# Mutating a minibinder against EthD

The target, ethyl tert-butyl ether degradation protein EthD from Pseudomonadota: MINLTVLYPQPDDVEKFESDYADHIKLFHKRTGLPNDVKPYTVTRFAHGPQGKPPYYLMFSMPFDSAEALELAMTSPGMQAVAADVNRISTWGAPTVLIGQSD

The starting binder, 94 residues long: SEEARIRRALLRLLSQYYMIRDNATEEELDALASRVVDLFVRSGLRYDVSPEDARRSFERAFENYSFDEEIAREFAERVLDAYAERARRRRRAQ

Predicted structure:
Amino acid sequence: MINLTVLYPQPDDVEKFESDYADHIKLFHKRTGLPNDVKPYTVTRFAHGPQGKPPYYLMFSMPFDSAEALELAMTSPGMQAVAADVNRISTWGAPTVLIGQSD
Amino acid sequence: SEEARIRRALLRLLSQYYMIRDNATEEELDALASRVVDLFVRSGLRYDVSPEDARRSFERAFENYSFDEEIAREFAERVLDAYAERARRRRRAQ
């Protein structure tokens, strides 16, 4: 399993980030054509950690069947528009984008 | 459960179809459909099962989701074509 993971830094204004992120996810569903009830991804929020506030607030993770499937998706016009929108919503630091392999 | 694992894998593969269908080649889309056939075969589907029974199994996996019927049907037809081709190859090899 190949995972696309996007980690967003802690925002100064959580309400603004959440509103922007909700619009970002709406854009994802609009540009991919996935129905709103089809969520092939997980969203995890990190409010607390064992040593205080963690360096990331939100993690998006989406699994792909192969690296080829991930590349095809990421080069699609819809996903390019979604990727471009990250700059609008991540104003408290650049997001970290990771491509990982899970067992 | 095994059924839940298969259902999640099918959801992932159909979601990937939605994401790539506008920019992928026919060969790339057929490869994705072939991975669905691999999933069914590894899960115990035999090549002597009728195409209609295979279709019912596939449709049942998606019945609780609001997928666009036309797009889901397009993908199902590719899966069934891949299944039929493998069944033909299996019979020739026997």

The site combined a largely nonpolar target surface, including M62, F64, L72 and A73, with loops carrying D37, V38 and D65. The binder laid its first helix across it, while a loop at binder positions 65–67 reached the target's P35–V38 stretch. All structures and binding effects here were computed, not measured, so however plausible, they remain predictions. Each mutant was compared with the parent sequence, meaning the best design up to that point.

## The first helix and its neighbors

The Q16I+R35Q mutant's affinity probably stayed level with the parent's, and it was not kept. Isoleucine preserved the glutamine's packing on target F64 and also reached A69, but binder M19 lost touch with F64, perhaps offsetting the gain. Binder position 35, in the second helix, only grazed the target with either side chain.

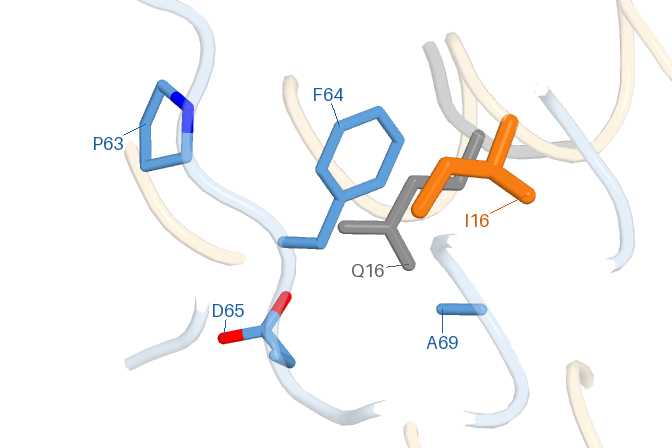
Q16I beside target P63, F64, D65 and A69, with the old side chain gray, the new one orange and target residues blue. Each close-up shows one of several predicted models, with close polar atoms joined by dashes; the text counts only contacts that most of the models share.

Taken together, L11I+Y17V appeared to favor binding, and this became the parent sequence. Position 11 only brushed target V38 before and after, and position 17 made no lasting contact. Elsewhere, binder Q16 and R35 gained hydrogen bonds to the backbone of target D65, while binder M19 and N23 lost packing on target M79 and P77. The helix may have settled differently, though neither mutation can be credited alone.

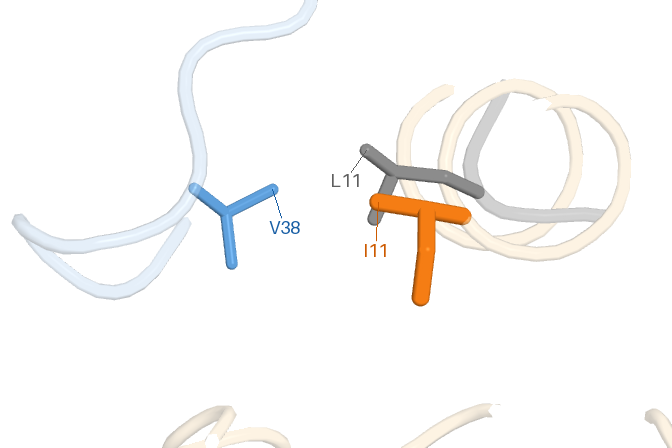
L11I beside target V38.

With R12E+L13K, predicted binding dropped sharply, and no reliable complex emerged. Binder R12 had lain against target M1 and P63 and formed a salt bridge with D65, which binder L13 also touched. A glutamate would face that aspartate with like charge, a likely cause, although the lysine may have contributed.

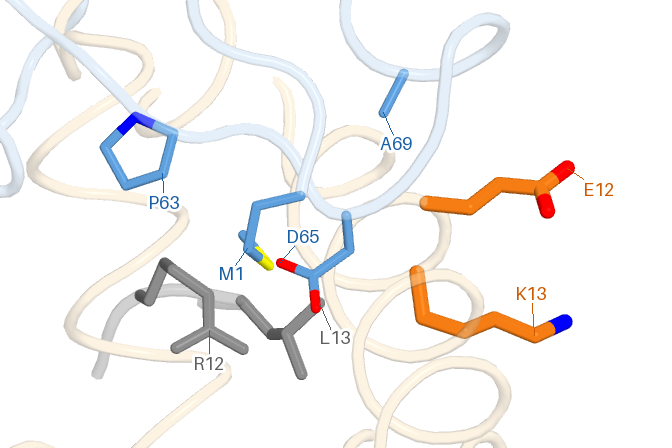
R12E+L13K laid onto the parent's pose, with target M1, P63, D65 and A69.

In the model, Q16N+S66D associated far less readily than the parent. The shorter asparagine kept target F64 and the D65 backbone bond but lost the other hydrogen bond to D65. In the binder's loop, aspartate gave up the serine's hydrogen bonds to target D37, plausibly through repulsion between carboxylates. Extra packing by binder M19 and a salt bridge from binder R35 to target D65 did not compensate.

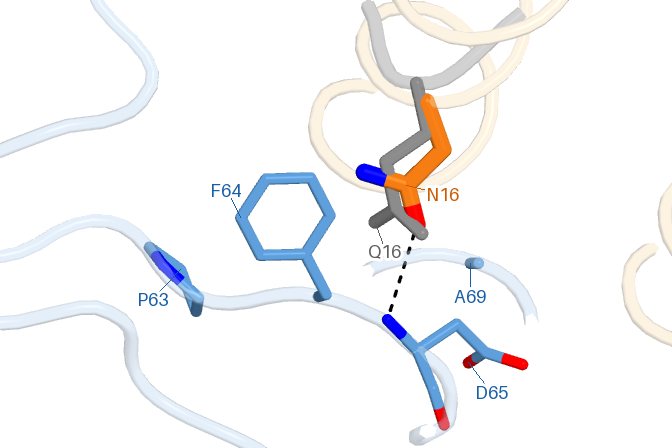
Q16N with target P63, F64, D65 and A69.

The I11H+F67L mutant's affinity probably sank far below the parent's, and its placement was uncertain. Binder F67 had rested on target P35 and V38, with I11 at the edge of V38. Losing the aromatic ring or introducing a polar histidine could each have disturbed this nonpolar corner.

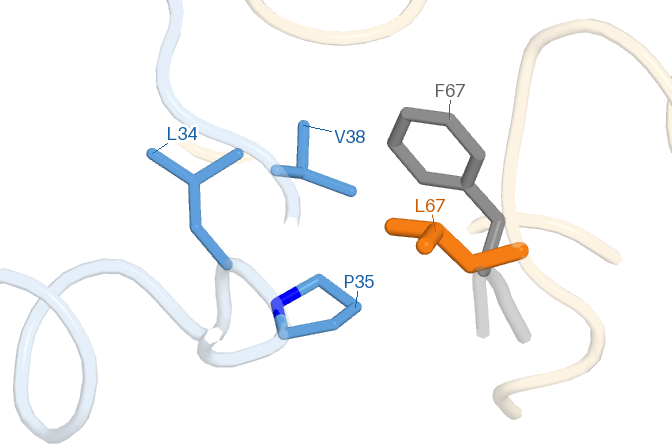
F67L with target L34, P35 and V38.

Taken on its own, I20L appeared to disfavor binding strongly. Leucine retained the isoleucine's contacts with target L72 and A73 and added A69. Yet binder Y18 came off target L34, and binder R35 and S66 lost backbone hydrogen bonds to target D65 and D37. I suspect that the differently branched side chain nudged the whole binder out of place.

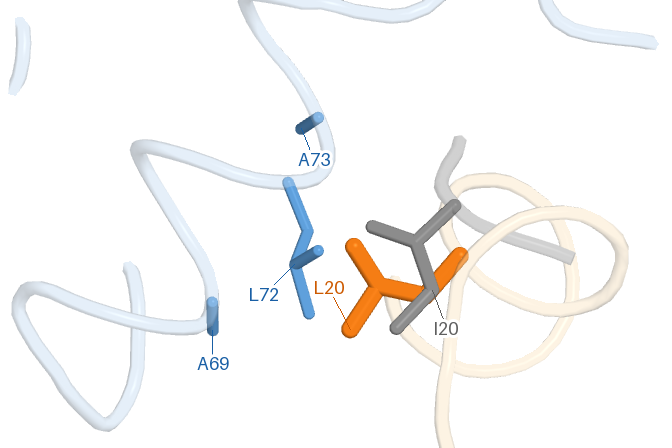
I20L against target A69, L72 and A73.

When L13R+M19S was applied, expected binding fell steeply, leaving no dependable pose. Binder M19 had nestled among target F28, T32, M62 and F64, a mostly hydrophobic pocket that serine is too small and polar to fill. That seems the likelier cause, but the arginine, replacing a leucine that touched target D65, was not tested separately.

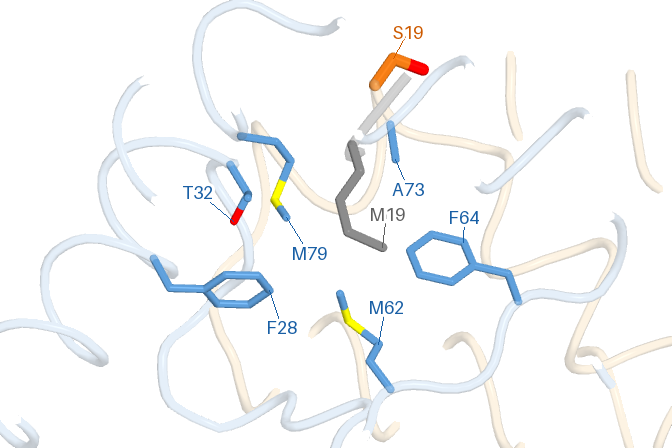
M19S laid onto the parent's pose, with target F28, T32, M62, F64, A73 and M79.

## The binder's loops and periphery

The Y65K mutant was modelled as associating more readily and became the parent sequence. The binder's tyrosine had simply leaned on target V38. Lysine kept that contact and added a hydrogen bond to the backbone of target D37. Its long aliphatic stem and charged tip seem well suited to a valine beside an acidic residue.

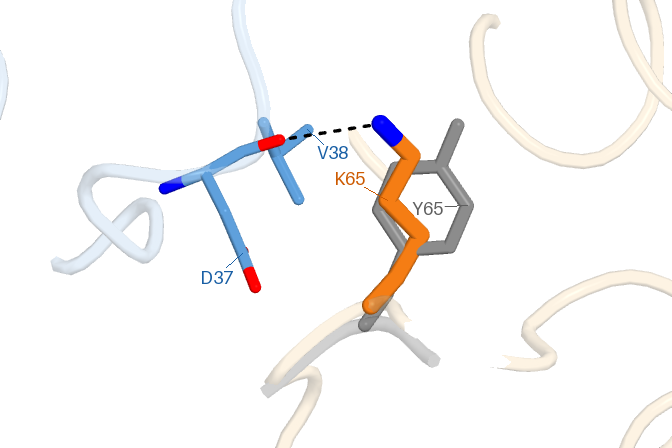
Binder Y65K with target D37 and V38.

The A72K mutant's affinity probably rose above the parent's, so it too was carried forward. This position, in the binder's fourth helix, made no persistent target contact as either residue, and binder F67 actually lost its packing on target P35. The contacts do not explain the gain.

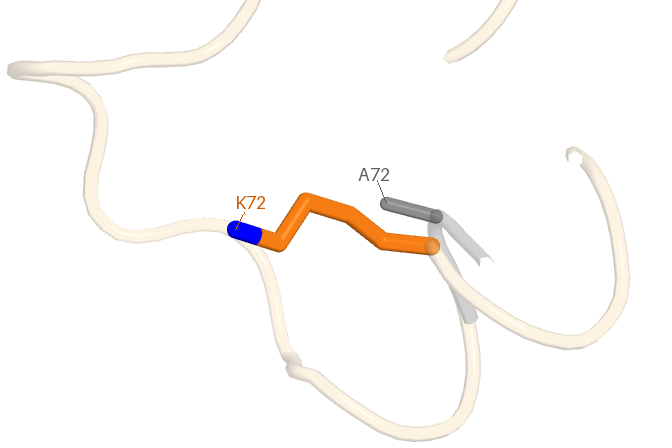
Binder A72K, with no target residue close enough to be drawn.

By itself, D22S appeared neutral for binding and was not retained. In the loop after the binder's first helix, aspartate had skimmed target P77, and serine skimmed S76 and P77. So marginal a position presumably had little to gain or lose.

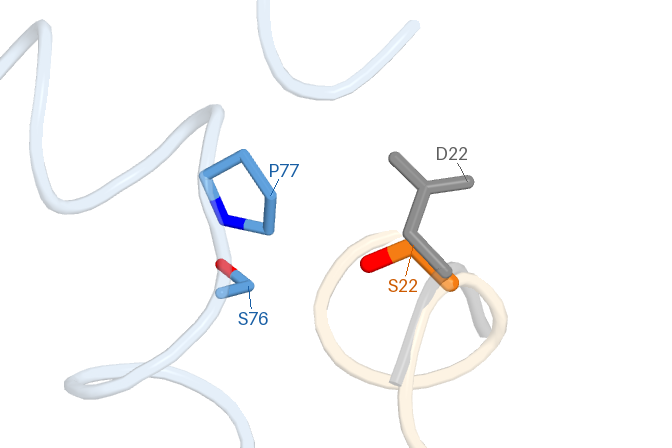
D22S near target S76 and P77.

## The hydrophobic center and the D65 edge

With L13V+M19K, predicted binding went far down, and the binder found no convincing position. Valine shortened the side chain next to target D65, while lysine replaced the methionine held by target F28, T32, M62 and F64. Lysine has the length, but burying its charge there would probably be costly. Again, position 13 may share the blame.

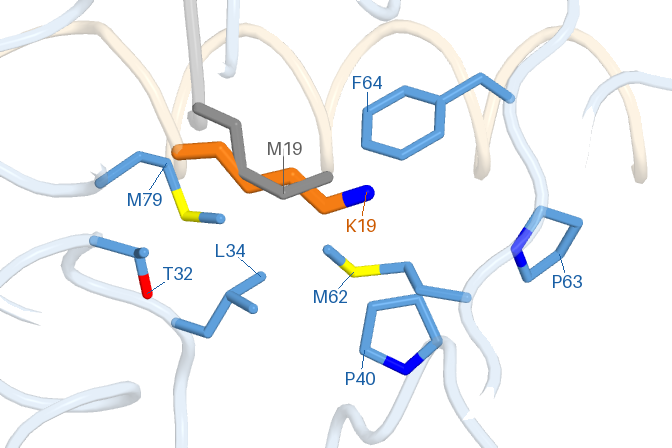
M19K with target T32, L34, P40, M62, P63, F64 and M79.

The R35E mutant associated about as readily in the model, and the parent stayed. The binder's arginine had touched target D65 and hydrogen-bonded to its backbone, whereas glutamate brought a like charge close to it. Tolerance of this reversal suggests that the arginine's contact mattered little, perhaps because solvent screened it.

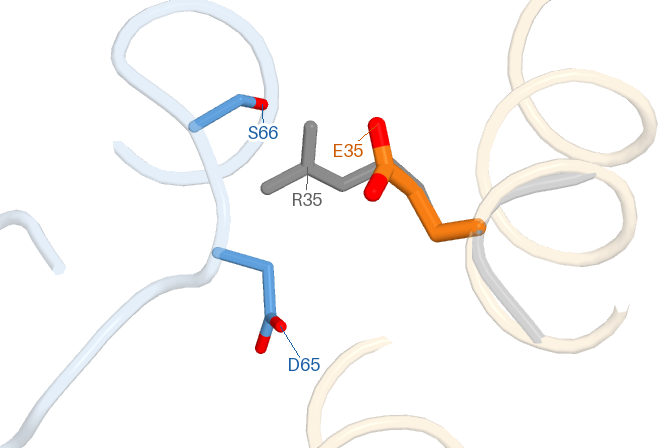
Binder R35E near target D65 and S66.

The I20K mutant's affinity probably fell far short of the parent's, with no trustworthy binding mode. A flexible, charged side chain had replaced the isoleucine seated on target L72 and A73. Since leucine also fared badly, this patch seems to require a particular shape as well as hydrophobicity.

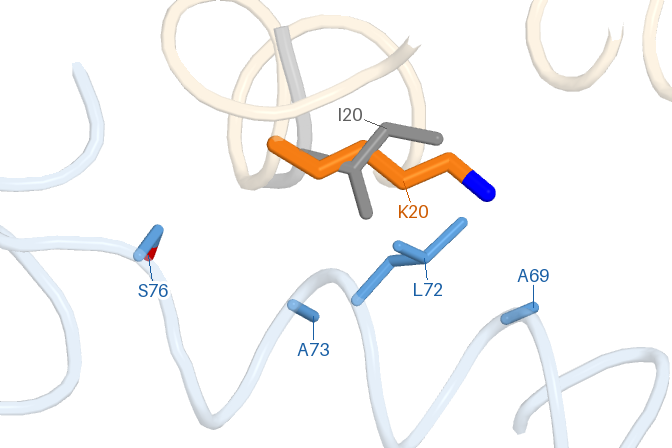
I20K with target A69, L72, A73 and S76.

As a pair, R12F+R35Y appeared to weaken binding greatly. Neither aromatic residue held a target contact, so both arginines' links to target D65 vanished, along with R12's packing on M1 and P63. The binder shifted, and its L13, S15 and Q16 lost packing on target D65, L34 and F64, respectively. Given the tolerance of R35E, I suspect position 12, though a bulky tyrosine could have added trouble.

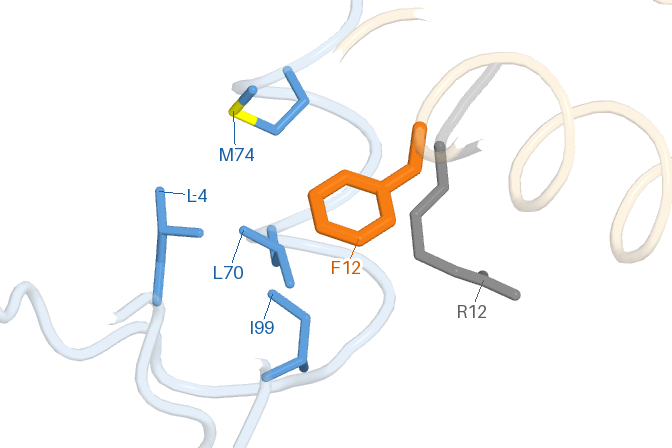
R12F, with the parent binder laid onto the mutant's pose and target L4, L70, M74 and I99 drawn.

## Hydrogen bonds to the target backbone

Once R21Y was introduced, computed binding declined sharply. Binder R21, just past the first helix, had hydrogen-bonded to the backbone of target T32. Tyrosine made no sustained contact, and binder Q16 also lost its packing and backbone bond at target D65. The long, flexible arginine may have tethered the helix in a way the ring could not.

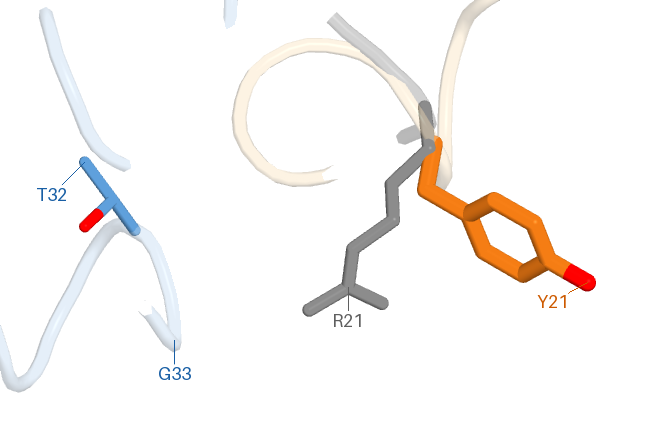
R21Y near target T32 and G33.

The K65N mutant was predicted to associate far less readily than the parent. Lysine had lain along target D37 and V38 and bonded to the D37 backbone, but asparagine held neither residue. Binder S66 lost its backbone bond to D37 too, and binder E28 came near the like-charged target E68. Both tyrosine and lysine had reached V38, so asparagine was probably too short.

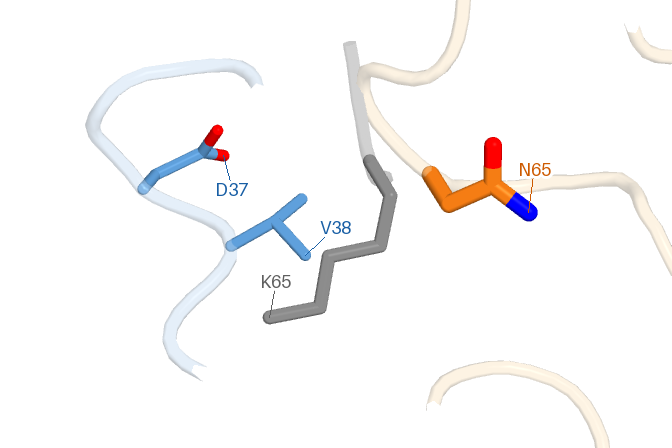
Binder K65N with target D37 and V38.

## What the EthD surface wants

The best design overall carried L11I+Y17V+Y65K+A72K, had a confidently modelled interface, and was predicted to bind far better than the starting binder.

Its sequence: SEEARIRRALIRLLSQVYMIRDNATEEELDALASRVVDLFVRSGLRYDVSPEDARRSFERAFENKSFDEEIKREFAERVLDAYAERARRRRRAQ

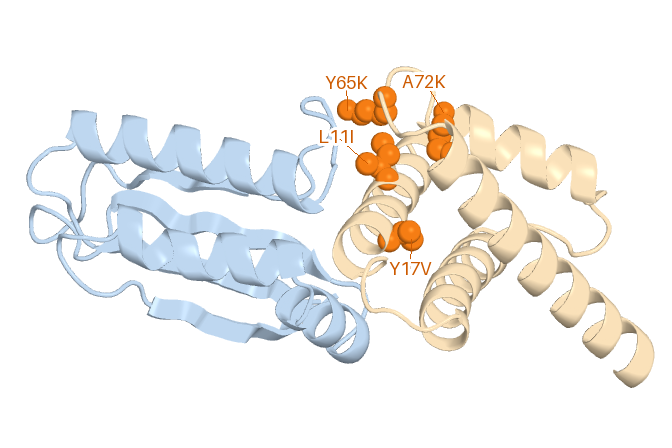
The final complex, with the target pale blue, the binder pale orange and side chains that differ from the start as orange spheres.

The predictions favored a hydrophobic center on the binder's first helix: methionine at 19 for the target's F28, T32, M62 and F64 pocket, and specifically isoleucine at 20 for L72 and A73. Around it, they favored long hydrogen-bond donors, with R12 and Q16 at target D65, R21 at the target T32 backbone, and binder K65 along target D37 and V38. Binder S66 and F67 completed that loop's grip with a small polar side chain and an aromatic one. The evidence was firmest for positions 20, 21 and 65, which were mutated singly, while 12, 16, 19, 66 and 67 changed only in pairs.

The models argued against charged or small polar residues in the center, acidic residues at binder positions 12 and 66, aromatic replacements for R12 and R21, and a short side chain at 65. Binder positions 22 and 35 looked more forgiving, and 16 accepted isoleucine alongside R35Q. The I11 and V17 pair and binder K72 were also favored despite making little or no target contact, so residues outside the direct interface deserve attention too.